A nanobody against an ASCH domain-containing protein

The site on this ASCH domain-containing protein poses a problem of mixed chemistry. Hydrophobic side chains lie among charged groups and exposed loop backbone, so a binder must cover greasy surface while finding partners for the polar atoms it buries.

Target sequence: MKALTVKQPWALAIILDGKDVENRSRPTKYRGQLYIHAGKGWAPEGSDTVFQLTGVHYSTGSLAHGMVIGTVDLIDCHHASECADWAETGSACSEWALADQWHWILTNPRALACPFPEKGKLGLWNLAEVP

Starting nanobody: QVQLVESGGGLVQAEGSLRLSCLVSGDSFNVLAIGWYRQAPGKQREFVARIILWAPNQYADSVRGRFTISKDNSKKTLYLQMGSLQPEDTAVYYCRLELEGTYWGQGTQVTVSS

A model of the two together, with the target as the first chain:
């Protein structure tokens, strides 16, 4: 089972608040189900961005971390420089997309019925059997 | 499957109070997120308040300090205590639950008259 460690509040925003693009410095060829692991790190711009786009306020350091919280489907990956929506509209493929990043396109967010603790790892990693 | 039934809406004078309830029927109530959204006529549905596992409750800035979200696990019921109500709070209020998908209630109308 594939997993991705994501900094807060981005991890919750993916599962709860419609964040459909994960910005990464590297691409992936993987497609399919992806477990979202909320890492221990905090994205410095995260609270303001989520609030601007959704009206939801996340307090720094107040969120669950070190937890697998949900799943998505990873359906596409492209670089911002090749993003078709930039060329047509002057805006990214999503309000969540950043310039100079690989856009990992996510759909079908589903919260786990029983979120569970797990150690995070860099990049895409293999989630062992659930406890 | 899960069903959400809101109640407690009605007509109230400005500065008044109401308590909304959302009864969750089904097998599970201990979920990642459960909360309230609202939609005024001609506007998009907007976030009001949410309970998230292992985190503080969340509130929209427009209701912070006036509204209190809570739940009773034994009754499988989510509450929204609304105080200092203003005409701008007039909307249909929806319960939302996250359990391997998103579930919505049918909504309950809140009307605040000046």
């Amino acid at each position: 089972m594939k997993a991705l460690t994501v900094k807060q509040p981005w991890a919750l925003a993916i599962i709860l608040d419609g964040k459909d693009v994960e910005n990464r410095s590297r691409p992936t060829k993987y497609r399919g189900q992806l477990y979202i692991h909320a890492g221990k790190g905090w994205a410095p711009e995260g609270s303001d961005t989520v609030f601007q786009l959704t009206g939801v306020h996340y307090s720094t350091g107040s969120l669950a971390h070190g937890m697998v919280i949900g799943t998505v489907d990873l359906i596409d990956c492209h670089h911002a420089s090749e993003c078709a929506d930039w060329a047509e509209t002057g805006s990214a493929c999503s309000e969540w997309a950043l310039a100079d990043q690989w856009h990992w396109i996510l759909t079908n967010p589903r919260a786990l019925a029983c979120p569970f603790p797990e150690k995070g790892k860099l990049g895409l990693w293999n989630l062992a059997e659930v406890p | 499957q899960v069903q959400l039934v809101e109640s407690g809406g009605g007509l109230v004078q400005a500065e008044g109070s109401l308590r909304l309830s959302c009864l969750v029927s089904g097998d599970s109530f201990n979920v990642l997120a459960i909360g309230w959204y609202r939609q005024a006529p001609g506007k998009q549905r907007e976030f009001v308040a949410r309970i998230i596992l292992w985190a503080p409750n969340q509130y929209a800035d427009s209701v912070r300090g006036r509204f209190t979200i809570s739940k009773d696990n034994s009754k499988k019921t989510l509450y929204l205590q609304m105080g200092s109500l203003q005409p701008e709070d007039t909307a249909v209020y929806y319960c939302r639950l996250e359990l391997e998908g998103t579930y919505w209630g049918q909504g309950t109308q809140v009307t605040v008259s000046s």

Numbering runs sequentially along each chain, without an antibody scheme. All structures and binding changes here are computed, and none is measured at the bench. Each step swaps binder residues in the baseline, the best design so far.

With R50→K and Q58→I in CDR2, predicted binding comes out about equal to the baseline's. Lysine keeps arginine's salt bridge to target D17 and hydrogen bond to target Y58, while its packing shifts from L16 to V56 and Y58. Isoleucine trades a hydrogen bond to the target's H57 backbone for packing on V56 and Y58. The exchanges may balance, and the baseline stays.

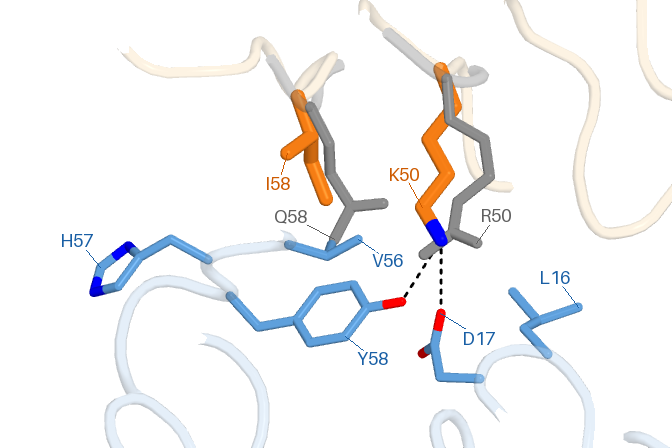
R50→K and Q58→I near target L16, D17, V56, H57 and Y58, with old side chains gray, new ones orange and target residues blue. Here and below, any dashes link polar atoms that lie close in one sampled model; some don't hold up in repeat predictions, and the text doesn't count them.

For the variant with E100→D and G101→R in CDR3, we'd expect far weaker binding. E100 hydrogen-bonds through its backbone to target R110 and A111 and packs on A113, whereas aspartate only grazes P109 and R110. The new arginine finds no steady partner. Although binder L99 picks up the A111 bond, the loop seems less well seated.

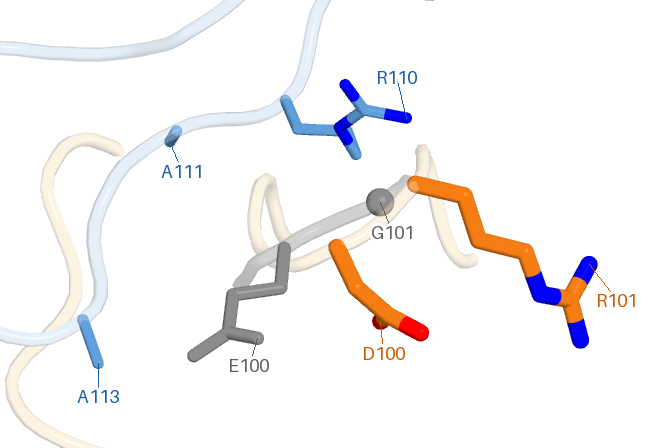
E100→D and G101→R near target R110, A111 and A113.

Pairing L32→I in CDR1 with E100→Q likely disfavors complex formation strongly. L32 normally rests against target L12, L16 and A111, where isoleucine's earlier branch might fit poorly. The variant cannot be placed reliably, however, so its contacts offer no explanation.

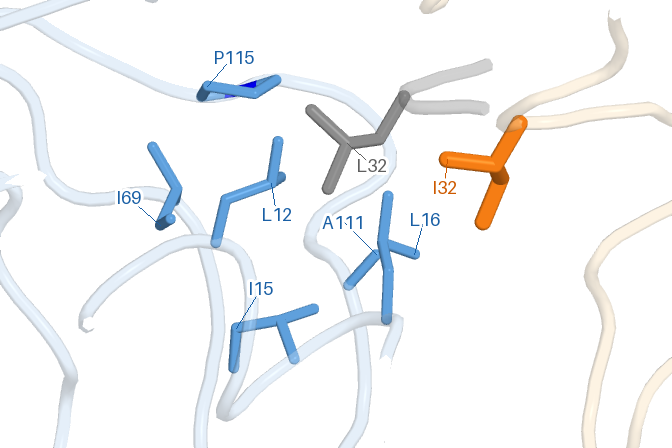
L32→I among target L12, I15, L16, I69, A111 and P115.

Consider R50→H and Q58→S. Predicted affinity falls far below the baseline's. Histidine merely brushes target L16 and Y58, with no salt bridge to D17, and serine gives up the hydrogen bond to target H57. Both side chains are probably too short to reach their predecessors' partners.

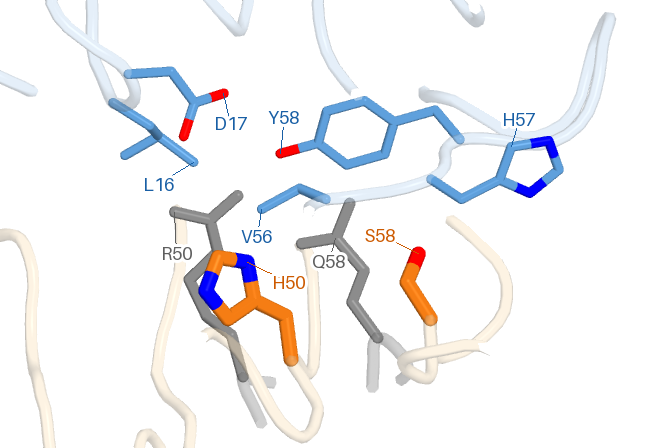
R50→H and Q58→S near target L16, D17, V56, H57 and Y58.

R50→S with L99→I in CDR3 is a probable impairment, and a large one. Serine lacks the charge and length that arginine offers target D17, while isoleucine reshapes the side chain lying on target A113. No dependable arrangement emerges to show which matters more.

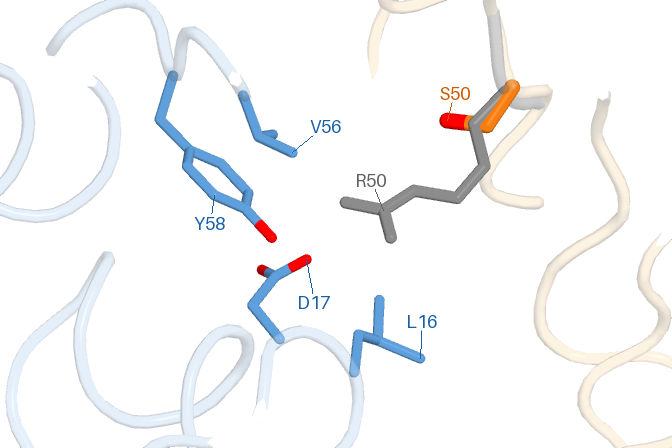
R50→S, laid onto the baseline's pose, near target L16, D17, V56 and Y58.

With L32→I and E100→L, the modelled complex seems much more loosely bound. The swaps alter the residues on either side of the binder's contact with target A111, and the resulting geometry is uncertain. L32→I recurs here, but its effect cannot be separated from its partner's.

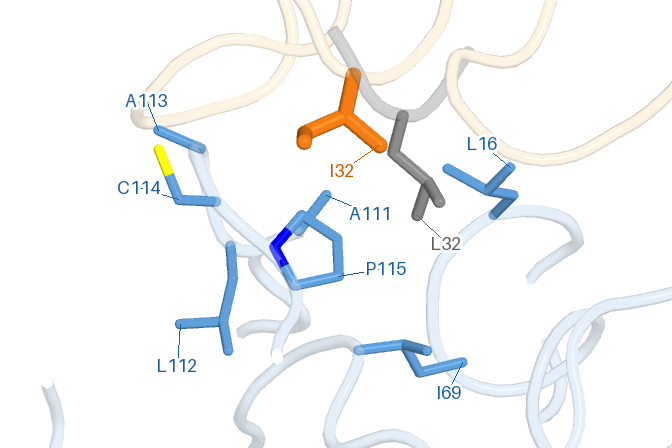
L32→I near target L16, I69, A111, A113 and P115.

With L32→I and R50→W, predicted binding comes out far weaker. Both original residues lean on target L16, and tryptophan, bulky and neutral, cannot replace the salt bridge to D17. That explanation remains an inference, since the binder settles into no trustworthy position.

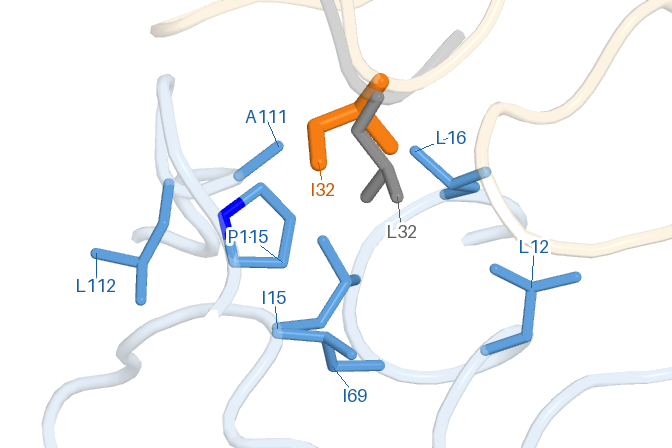
L32→I near target L12, I15, L16, A111 and P115.

For the variant with L32→K and A55→G, we'd expect much weaker binding. Lysine brings a charge where leucine meets nonpolar target residues, and glycine may loosen CDR2 where alanine skims target S62 and L63. Burying a charge is usually costly, though no clear binding mode is available to confirm this.

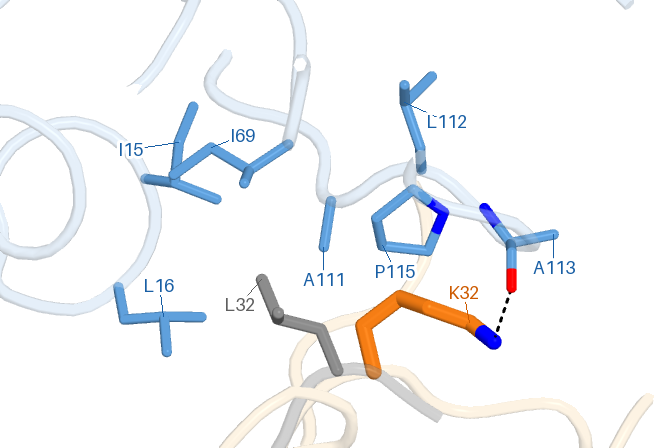
L32→K near target I15, L16, I69, A111 and P115.

I52→Y in CDR2 likely disfavors complex formation by a wide margin. Isoleucine packs against target L16, while the tyrosine variant has no convincing placement. This swap comes alone, so the loss belongs to it, perhaps because the ring crowds a space suited to a compact side chain. The starting design remains the baseline.

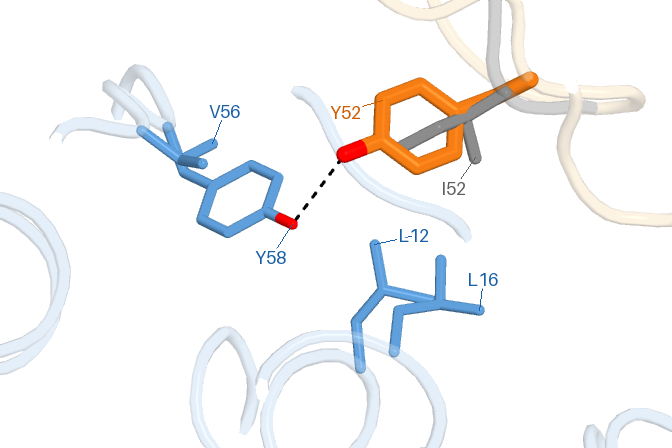
I52→Y near target L12, L16, V56 and Y58.

Consider A55→L and E98→W. Relative to the baseline, predicted affinity is raised. Leucine packs on target S62 and L63, which alanine scarcely reaches. In CDR3, tryptophan keeps glutamate's packing on target L16 and hydrogen-bonds to its backbone, as binder R96 gives up that role. Binder E100 also leaves A113. Better coverage of nonpolar surface plausibly outweighs the losses, though neither swap can claim sole credit. Both enter the baseline.

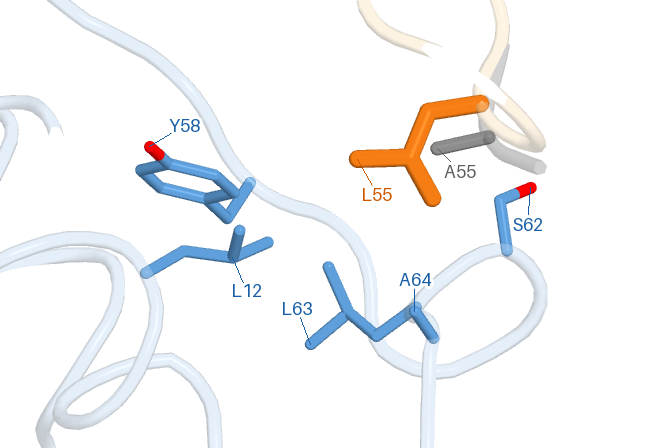
A55→L near target L12, Y58, S62, L63 and A64.

L99→W with E100→D is a probable wash. Tryptophan packs on target A113, as leucine does, and takes over the backbone hydrogen bond to A111 from position 100. Aspartate forms a salt bridge and a backbone hydrogen bond with target R110. Position 100 can thus accommodate aspartate in this setting, but the exchange brings no predicted gain and is not kept.

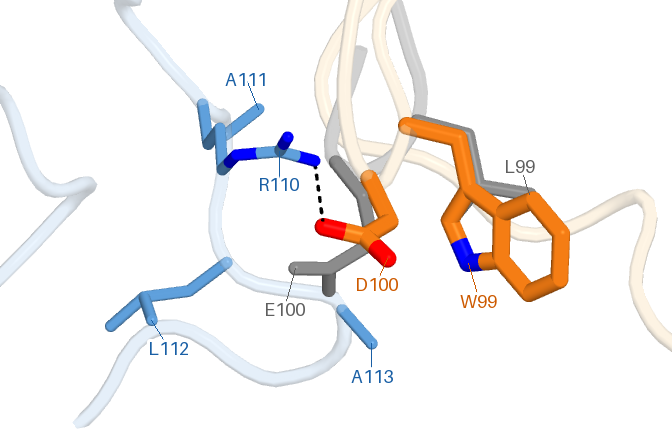
L99→W and E100→D near target R110, A111, L112 and A113.

With I52→Y and E100→D, the modelled complex seems far more loosely bound. Tyrosine reaches target L12 as well as L16, but binder L32 and A33 lose L16, and L99 loses A113. Aspartate's backbone bonds to target R110 in place of A111. Given the earlier result for I52→Y alone, the ring is the likelier cause, apparently displacing its neighbors.

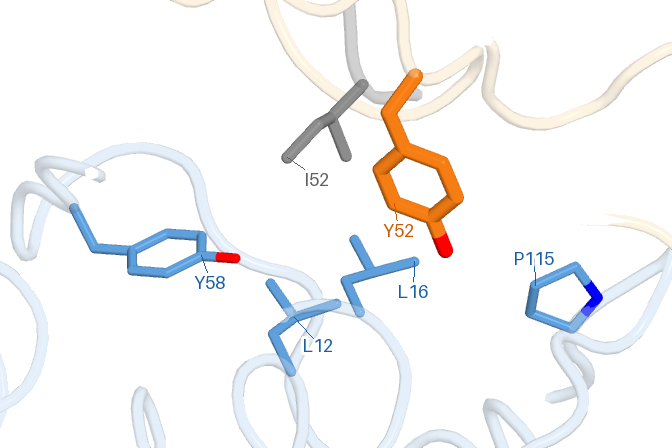
I52→Y near target L12, L16, Y58 and P115.

With L53→K in CDR2, predicted binding comes out stronger. Leucine has no lasting target contact, whereas lysine hydrogen-bonds to the backbone of target A113. A long, flexible amine suits an exposed carbonyl, and this bond seems to outweigh the packing lost between binder L32 and target L16, and between binder L99 and target A113. K53 joins the baseline.

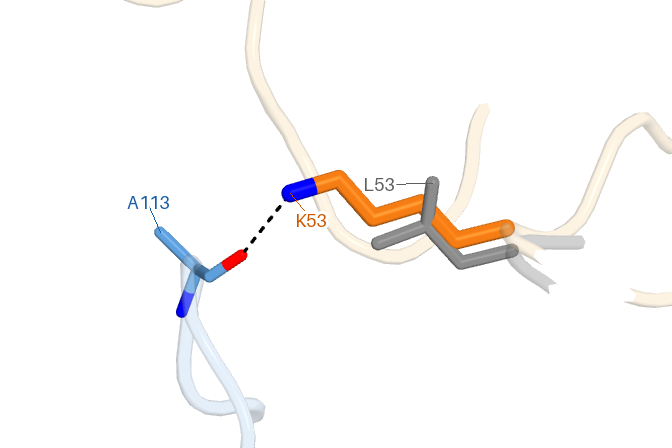
L53→K beside target A113.

For the variant with I52→V and E100→G, we'd expect stronger binding. Valine still packs on target L16, glycine retains the backbone hydrogen bond to target A111, and binder L55 gains packing on target Y58. Smaller residues may let the loops settle more comfortably, although their separate contributions are unknown. Both swaps are carried forward.

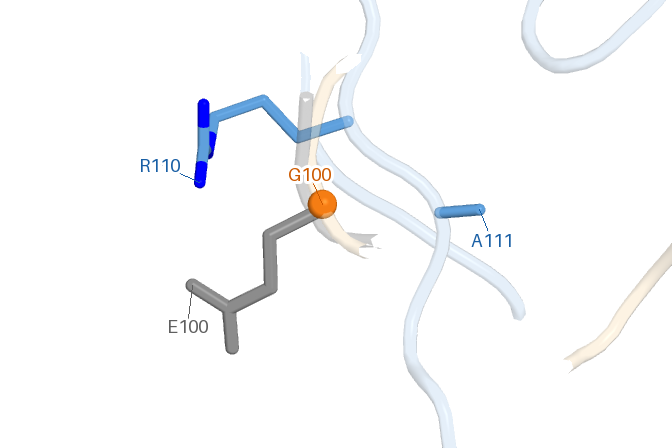
E100→G beside target R110 and A111.

K53→I with Q58→Y likely disfavors complex formation strongly. Isoleucine lies against target P115 and the new tyrosine against target Y58, but the hydrogen bonds to the A113 and H57 backbones disappear. Binder V52 also loses target L16, and L55 loses target Y58. The new packing appears to be poor compensation, and the baseline stands.

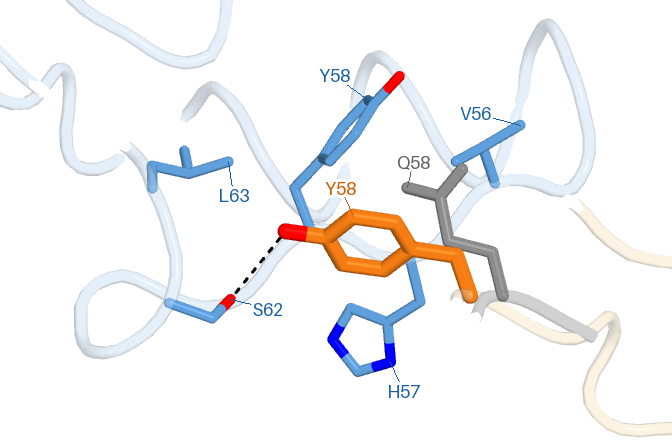
Binder Q58→Y near target V56, H57, Y58, S62 and L63.

Consider W54→Y and L55→W in CDR2. Predicted affinity is neither clearly raised nor lowered. Tyrosine preserves the packing on target A64, M67 and P115 and adds a backbone hydrogen bond to A64. The new tryptophan leaves target S62 and L63, keeps Y58 and reaches Q8, L12, W42 and A64. The contacts do not explain why this wider coverage gains nothing, and the baseline is unchanged.

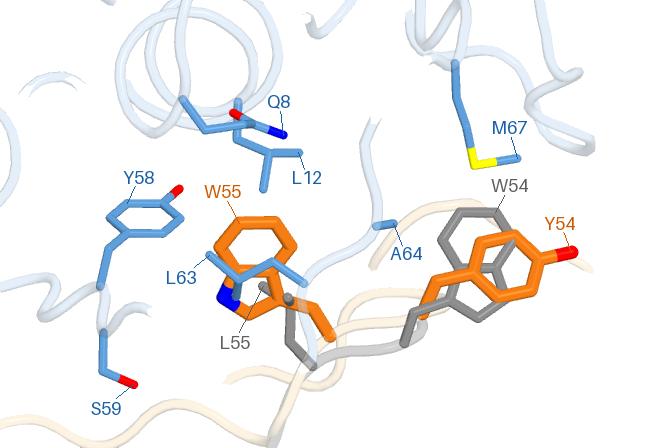
W54→Y and L55→W near target Q8, L12, Y58, L63, A64 and M67.

The best design carries I52→V, L53→K, A55→L, E98→W and E100→G. It is predicted to bind far better than the starting nanobody, with a confidently modelled interface.

Final sequence: QVQLVESGGGLVQAEGSLRLSCLVSGDSFNVLAIGWYRQAPGKQREFVARIVKWLPNQYADSVRGRFTISKDNSKKTLYLQMGSLQPEDTAVYYCRLWLGGTYWGQGTQVTVSS

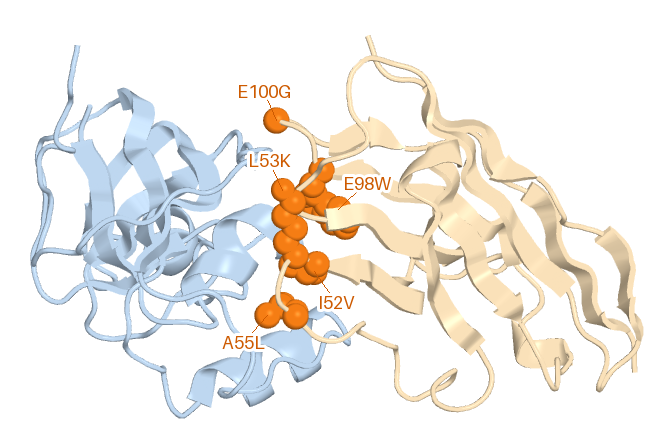
The final complex, with the target pale blue, the binder pale orange and side chains that differ from the start as orange spheres.

The predictions favor close nonpolar packing around target L16, supplied by binder L32, A33, a compact V52 and W98, whose ring also offers a hydrogen bond. Position 50 appears to need a long, positively charged side chain for target D17. An aromatic at binder 54 covers target A64, M67 and P115, while a sizeable hydrophobe at 55 reaches target Y58. Framework F47 and D61 extend the interface over target V56, F51 and H57.

Around this core, the predictions favor hydrogen bonds to target backbone: K53 to A113, Q58 to H57 and the main chain of G100 to A111. They argue most directly against tyrosine at binder 52. Replacing L32, removing the charge at 50, or making both 53 and 58 hydrophobic also looks unfavorable, although that evidence comes only from paired swaps.